Client: The target is propanediol utilization protein PduA: MAKPATSPKRPMALGMVETKGLVGAIEAADAMVKAAMVELSGHERVTAGLVTFFVQGEVGAVKAATDAGAAAARRVGELVSVHVIPRPHEQLYKILPPMTPISK

The starting minibinder is: DAMRAAIFRRYKSHFKMTLRRGKFDEDLVDDEFGEKIFEWFDETKNLVETGDLLIDFLRSKNKGEPVVDESFRRNFLVVLSGVLADYKEALAN

This is the structural model for those sequences.
């Protein structure tokens, strides 16, 4: 049998950029995926015009993507928050918007 | 202990940013807050329960009127999840 298709999983880092307004958020998301090898894995709109984009990937790539996204958000609109979490606790994915399929 | 303090220190700026967004006094991110993270997680074994206890604790100490909306709570839990994952890793060693 060939070696399992799933090599030992590397922890996926989670990056997020929160902006006021959808236009700024789209510019930030575009910058993030162009800056590094990351997957744009979800977004969340909350009331009051706040929009958050999430990216996942290797921690260095996520840091680079998030830095680029934050810069774009500052230039185009209003950057509210940024976070890079190198290894989120697995219980987090139960409360985030659908980003990765989870049994349940 | 020194391991818990080191982990917490790694995330202090993230907590301060989150608290600032919620109009909390960011100086509430202190050693007492840091200790309660680990004490309450050890008790609950649950990210969400721990996070909600911590938010209630912060609200009880804050003198202003903070903004604790769903986005604040989600952002707080995101940062907390980083702390708890590092804690779990450290305990496994």
């Amino acid at each position: 049998m060939a070696k399992p298709a799933t090599s030992p999983k590397r922890p996926m880092a989670l990056g997020m950029v929160e902006t006021k307004g959808l236009v700024g958020a789209i510019e930030a998301a575009d910058a993030m995926v162009k800056a590094a090898m990351v997957e744009l894995s979800g977004h969340e709109r909350v009331t009051a015009g706040l929009v958050t984009f999430f990216v996942q990937g290797e921690v260095g790539a996520v840091k680079a993507a998030t830095d680029a996204g934050a810069a774009a958000a500052r230039r185009v609109g209003e950057l509210v928050s940024v976070h890079v979490i190198p290894r989120p606790h697995e219980q987090l994915y139960k409360i985030l918007p659908p980003m990765t399929p989870i049994s349940k | 202990d020194a391991m818990r303090a080191a982990i917490f220190r790694r995330y202090k700026s993230h907590f301060k940013m989150t608290l600032r967004r919620g109009k909390f006094d960011e100086d509430l991110v202190d050693d007492e807050f840091g200790e309660k993270i680990f004490e309450w997680f050890d008790e609950t074994k649950n990210l969400v329960e721990t996070g909600d206890l911590l938010i209630d604790f912060l609200r009880s100490k804050n003198k202003g009127e903070p903004v604790v909306d769903e986005s604040f709570r989600r952002n707080f839990l995101v940062v907390l999840s980083g702390v708890l994952a590092d804690y779990k890793e450290a305990l496994a060693n």

Consultant: Every structure and binding effect discussed here is predicted, not measured.

Client: Binder T18 grazes target H83. Does T to Y at position 18 make a better binder?

Consultant: No, a far worse one is predicted. No reliable bound arrangement emerges, so contacts cannot say why, though the ring may be too bulky here.

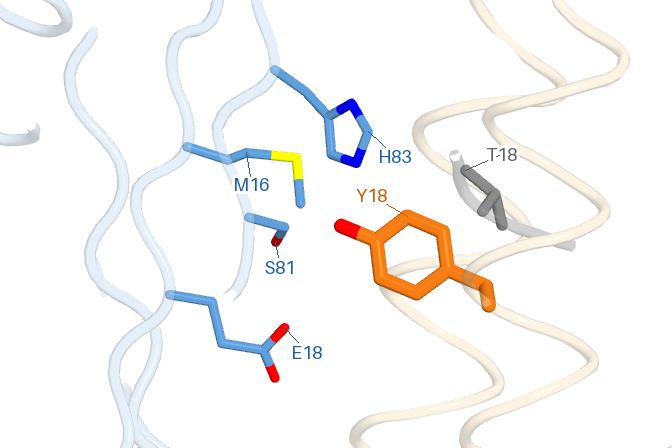
T to Y at position 18, old side chain gray and new orange, with target M16, E18, S81 and H83 in blue. The close-ups each come from a single predicted structure, whose polar contacts are dashed; the text follows the consensus of the predictions, so the two can differ.

Client: Binder E70, in a loop, has no lasting target contact. Would E to P at position 70 tighten or loosen the grip?

Consultant: Neither, by prediction. Proline only brushes target V46, apparently adding little. The starting design remains the incumbent.

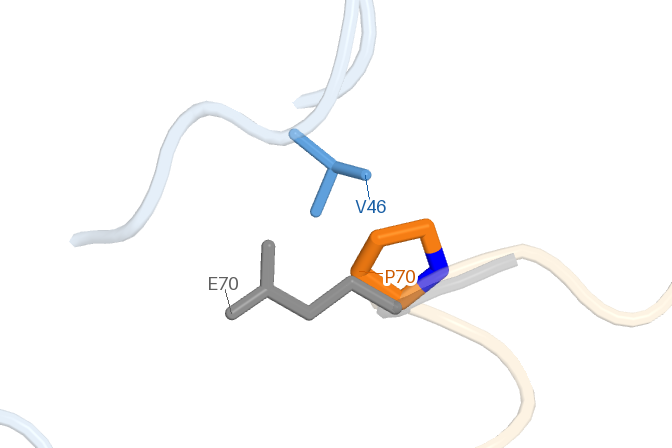
E to P at position 70, with target V46.

Client: On binder helix 4, R74 forms a salt bridge with target E44 and touches L96, while A85 rests against target R87, P88 and H89. Would you expect R to L at position 74 with A to G at position 85 to destabilise the complex?

Consultant: No, it is predicted to be stabilised, and this becomes the incumbent. The leucine meets target F54, while glycine only skims alanine's former partners. Binder F41, V48 and N75 gain contacts with target H89, I95 and S81, respectively. The binder may settle more snugly, but neither mutation can be credited alone.

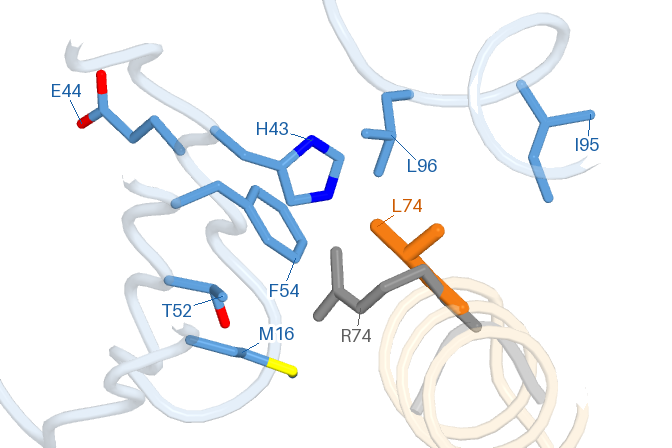
R to L at position 74, with target E44, F54 and L96.

Client: Binder N75 touches target M16 and hydrogen-bonds to E18, S81 and H83. Would you expect N to Y at position 75 to loosen the hold?

Consultant: Yes, the modelled hold loosens. Tyrosine lies against target M16, E44 and F54 and bonds to T52, but asparagine's hydrogen bonds vanish, as does binder S71's bond to target E18. The added packing probably cannot repay that polar network.

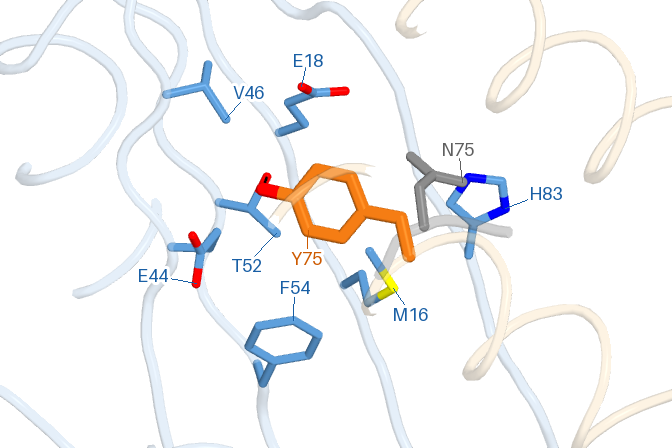
N to Y at position 75, with target M16, E18, T52 and F54.

Client: On helix 4, binder V79 leans on target H83, and binder G82 skims target I85 and R87. Would V to Y at position 79 with G to E at position 82 hurt the grip?

Consultant: Yes, predicted binding weakens greatly, with no dependable placement. Crowding from either larger side chain is plausible, but only a guess.

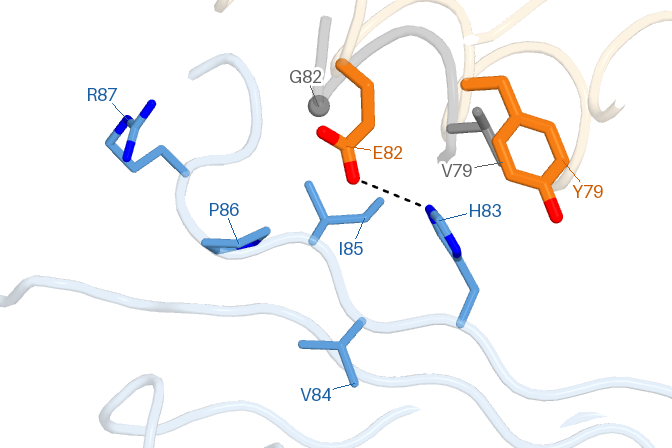
V to Y at position 79 and G to E at position 82, with target H83, I85 and R87.

Client: Binder F41, on helix 2, touches target H89. Is F to I at position 41, with G to A at position 82 beside target I85, expected to enhance or reduce affinity?

Consultant: It is expected to reduce it sharply. Alanine meets target I85, but isoleucine loses H89, and binder M17 and V48 lose target H83 and I95, respectively. The missing ring or the added methyl could unseat the binder.

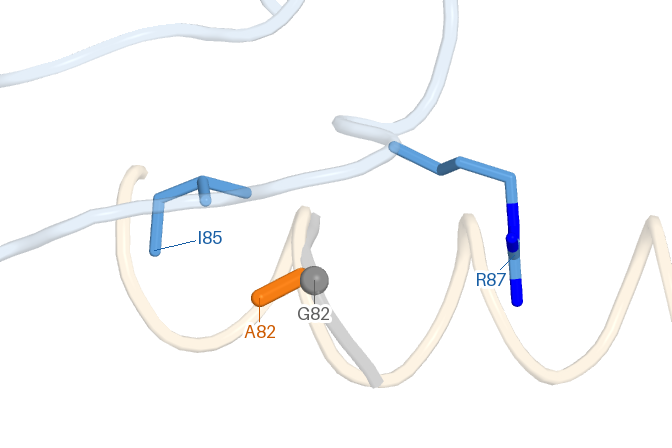
G to A at position 82, with target I85 and R87.

Client: Binder L77 rests on target I95. Does L to V at position 77 make a better binder?

Consultant: No, it is predicted to be about the same. Valine still reaches I95, so a smaller hydrophobic group seems sufficient. Binder S71 also picks up target R45, but the incumbent stays.

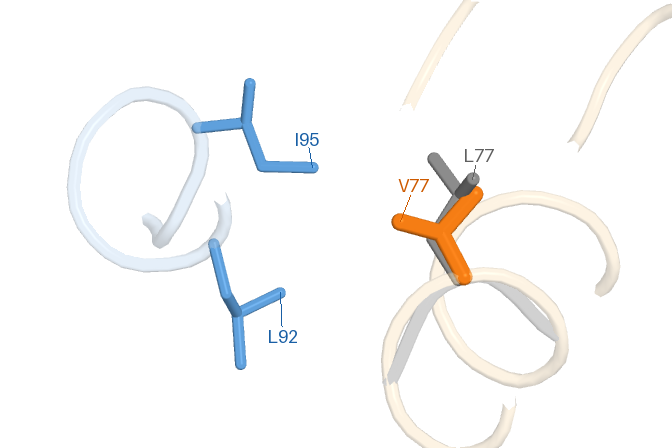
L to V at position 77, with target L92 and I95.

Client: Binder L74 sits against target F54. Would L to N at position 74 tighten or loosen the grip?

Consultant: Neither is expected. Asparagine hydrogen-bonds to target E44, perhaps offsetting the packing lost here and between binder V48 and target I95. Leucine stays.

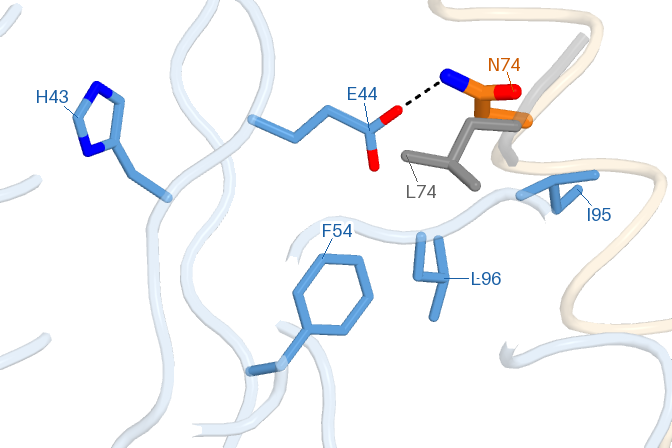
L to N at position 74, with target E44 and F54.

Client: Binder F41 contacts target H89, and binder G82 lies near target I85 and R87. Would you expect F to Y at position 41 with G to L at position 82 to destabilise the complex?

Consultant: Yes, severe destabilisation is predicted, without a trustworthy structure. Each step replacing G82 fares badly, suggesting little room there, although each carries another mutation too.

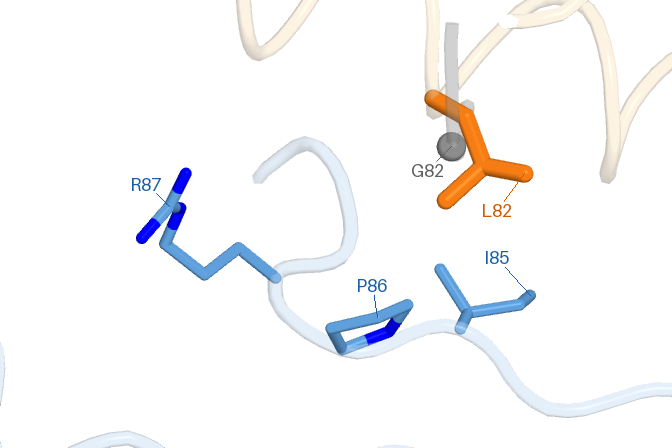
G to L at position 82, with target I85, P86 and R87.

Client: Binder L47, on helix 3, touches target Q91 and L92; binder L74 and L77 touch target F54 and I95, respectively. Would L to A at position 47, L to P at position 74 and L to F at position 77 loosen the hold?

Consultant: Yes, the computed hold loosens greatly. Alanine keeps its partners, including a backbone hydrogen bond with target Q91. Proline meets target P97, and phenylalanine covers L92 and I95. However, binder S71 and N75 lose their bonds to target E18, possibly because proline distorts helix 4.

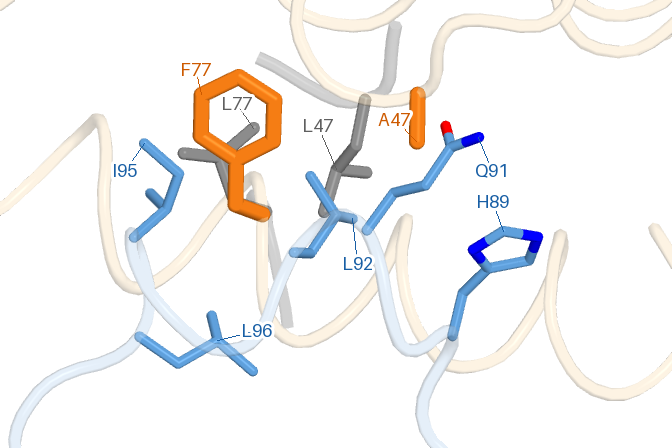
L to A at position 47 and L to F at position 77, with target Q91, L92 and I95.

Client: Binder L74 touches target F54, binder N75 bonds to target E18, S81 and H83, and binder K88 pairs with target E90. Would L to F at position 74, N to Y at position 75 and K to Y at position 88 hurt the grip?

Consultant: Yes, predicted binding is much weaker. Phenylalanine spreads over target F54, I95, L96 and P97, and binder Y75 bonds to target T52, but binder Y88 merely grazes target H89. Losing the salt bridge and the hydrogen bonds to target E18 and H83 probably outweighs the extra hydrophobic contact.

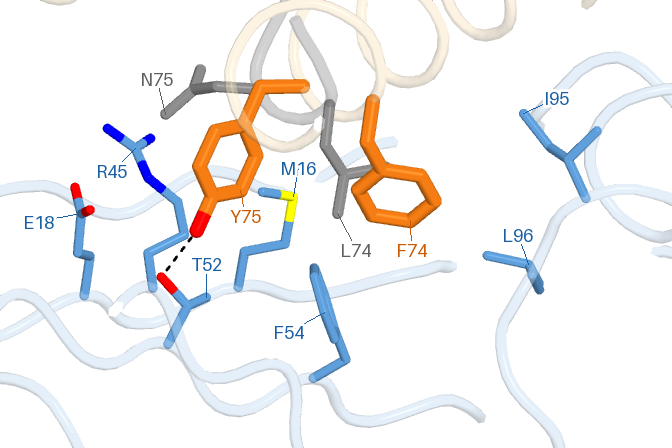
L to F at position 74 and N to Y at position 75, with target E18, T52, F54 and L96.

Client: Binder M17, on helix 1, lies against target S81 and H83. Is M to Q at position 17 expected to enhance or reduce affinity?

Consultant: It is expected to enhance it, and the mutation joins the incumbent. Glutamine keeps both contacts and hydrogen-bonds to the backbone of target V82. Its amide probably satisfies an exposed polar group on that strand, which methionine does poorly.

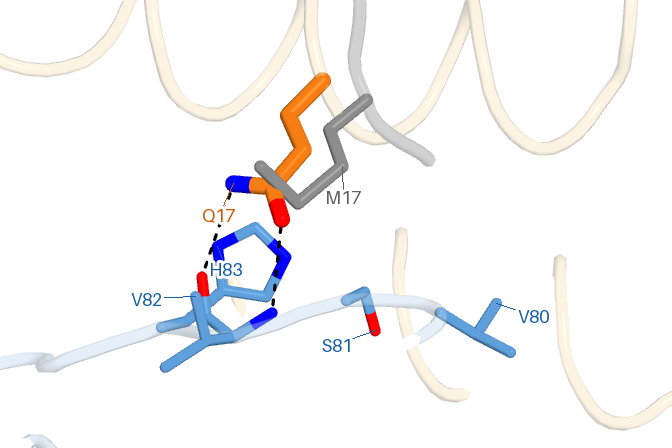
M to Q at position 17, with target S81, V82 and H83.

Client: Binder R21 forms a salt bridge with target E18 and touches V80; binder F41 meets target H89. Does R to E at position 21 with F to K at position 41 make a better binder?

Consultant: No, a worse one is predicted. Glutamate bonds to target S81 but sits near the negatively charged E18, and lysine loses H89. Binder Q17's bond to target V82 also goes. Repulsion and lost packing may both contribute.

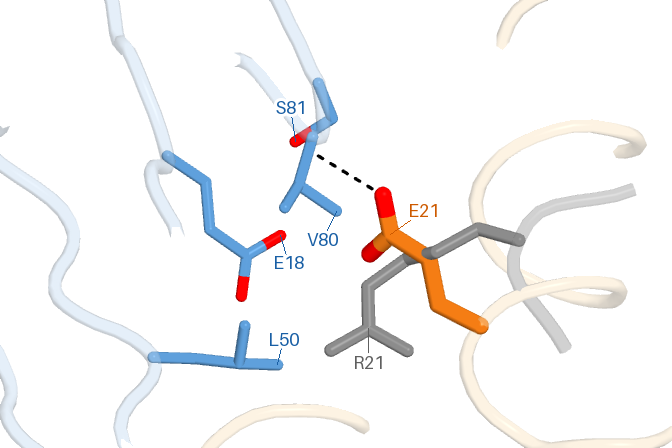
R to E at position 21, with target E18, V80 and S81.

Client: Binder L74 now touches target E44 and F54. Would L to R at position 74 tighten or loosen the grip?

Consultant: Loosen it, by prediction. Arginine touches target F54 and bonds to H43, but forms no salt bridge with E44. It lands near target R45, where like charges probably repel.

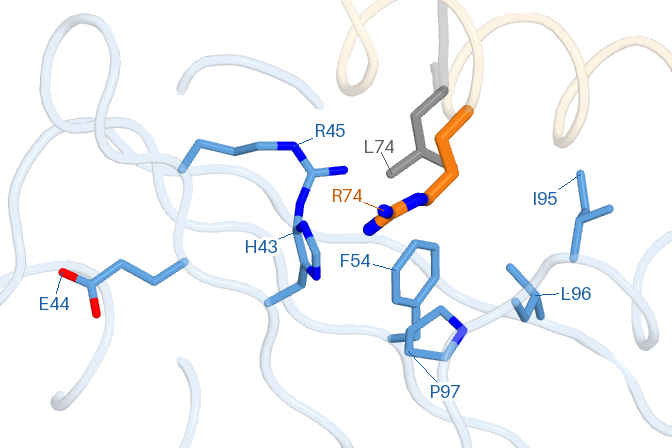
L to R at position 74, with target H43, E44, R45 and F54.

Client: Binder E70 now brushes target V46. Would you expect E to P at position 70 to destabilise this complex?

Consultant: No, computed stability stays about level. Proline makes no lasting contact, and a new bond from binder T18 to target H83 brings no evident gain. The incumbent stands.

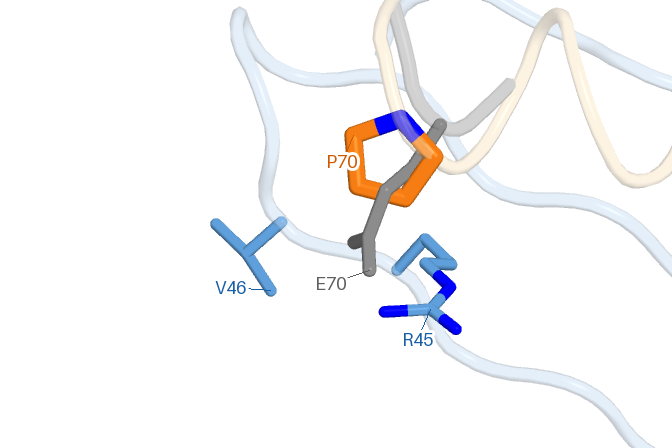
E to P at position 70, with target R45 and V46.

Client: Binder R21 pairs with target E18, binder L74 touches target E44 and F54, and binder L84 touches target H89. Would R to P at position 21, L to F at position 74 and L to F at position 84 loosen the hold?

Consultant: Yes, a looser hold is predicted. Binder F74 covers target F54, I95 and L96, and binder F84 keeps target H89. Proline, though, gives up the salt bridge and may bend helix 1, while binder S71 and N75 lose hydrogen bonds. Those polar losses plausibly dominate.

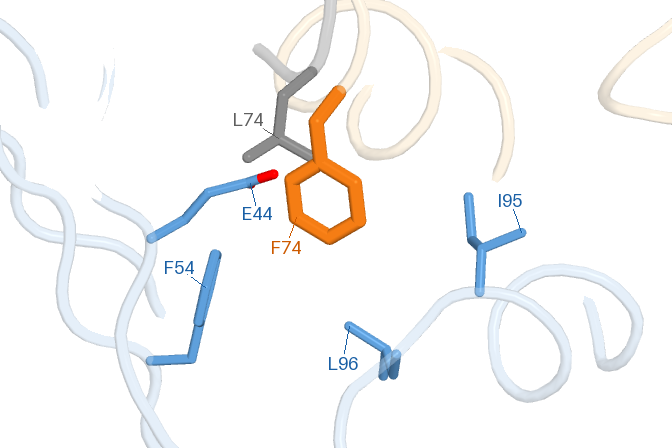
L to F at position 74, with target F54, I95 and L96.

Client: Binder L77 touches target I95, and binder E89 pairs with target R87. Binder S81 nestles against target P88 and L92, bonding backbone to backbone with H89. Would L to I at position 77, S to H at position 81 and E to Q at position 89 hurt the grip?

Consultant: Yes, modelled binding falls steeply, and no convincing complex emerges. Histidine may not fit where the backbones approach so closely, but this step cannot isolate the cause.

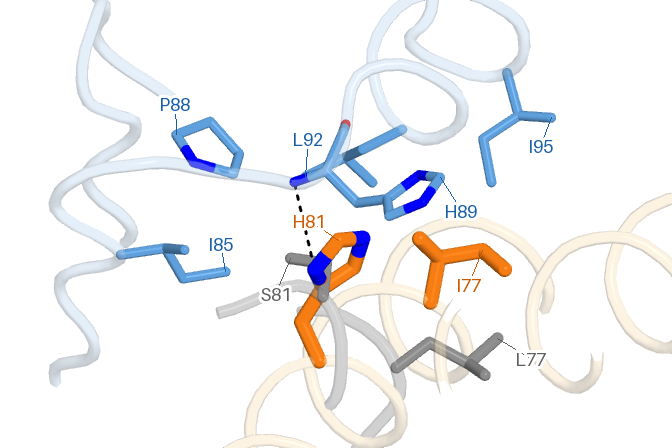
S to H at position 81 and L to I at position 77, with target P88, H89, L92 and I95.

Client: Binder H14 hydrogen-bonds to target H83, binder E70 skims target V46, and binder L74 touches target E44 and F54. Are H to D at position 14, E to P at position 70 and L to R at position 74 together expected to enhance or reduce affinity?

Consultant: They are expected to enhance it, and all enter the incumbent. Aspartate keeps the bond to target H83, and proline settles on V46 and L50. Arginine forms salt bridges with target E18 and E44, bonds to T52 and touches F54 and L96, although binder N75 loses several contacts. Alone, the proline is neutral and the arginine harmful, so the proline may help aim arginine at the acidic residues. Aspartate's share is unknown.

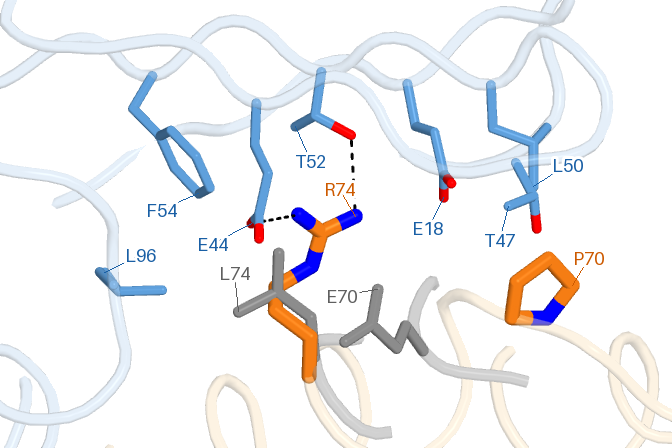
L to R at position 74 and E to P at position 70, with target E18, E44, L50 and T52.

Client: Binder V78 sits among target M16, I85 and L92. Does V to L at position 78 make a better binder?

Consultant: No, the prediction is essentially unchanged. Leucine keeps those contacts and adds target H83, but valine apparently fills the patch well enough, and it stays.

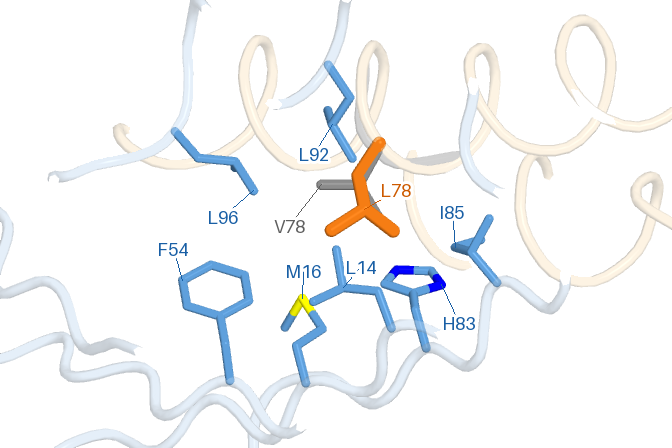
V to L at position 78, with target M16, H83, I85 and L92.

Client: Which design comes out best overall?

Consultant: This one, predicted to bind far better than the start: DAMRAAIFRRYKSDFKQTLRRGKFDEDLVDDEFGEKIFEWFDETKNLVETGDLLIDFLRSKNKGEPVVDPSFRRNFLVVLSGVLGDYKEALAN

It carries H to D at position 14, M to Q at position 17, E to P at position 70 and A to G at position 85. Position 74 is arginine again.

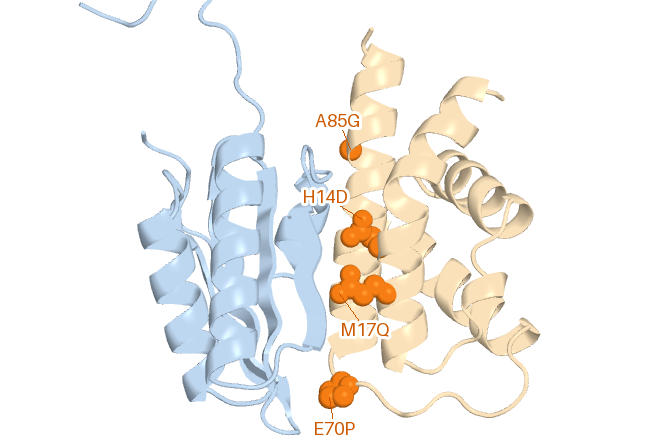
The final complex, target pale blue and binder pale orange, with side chains that differ from the start as orange spheres.

Client: So what does this target want from a binder?

Consultant: The predictions favor polar partners for the target's strands: binder D14 for target H83, binder Q17 for the backbone of target V82, and binder R21, S71 and N75 around target E18. Arginine at binder position 74 is favored alongside P70 and D14, where it reaches target E18 and E44; without them, leucine does better.

They also favor hydrophobic side chains at binder positions 47, 77 and 78 over the patch formed by target M16, I85, L92 and I95, with some latitude in size at 77 and 78. Binder F41, S81 and L84 hold target H89, and binder K88 pairs with target E90.

They disfavor tyrosine at binder positions 18 and 75. Combined mutations suggest, less certainly, keeping positions 81, 82 and 85 small and avoiding proline within helices, negative charge beside target E18, and bulky rings that displace hydrogen bonds.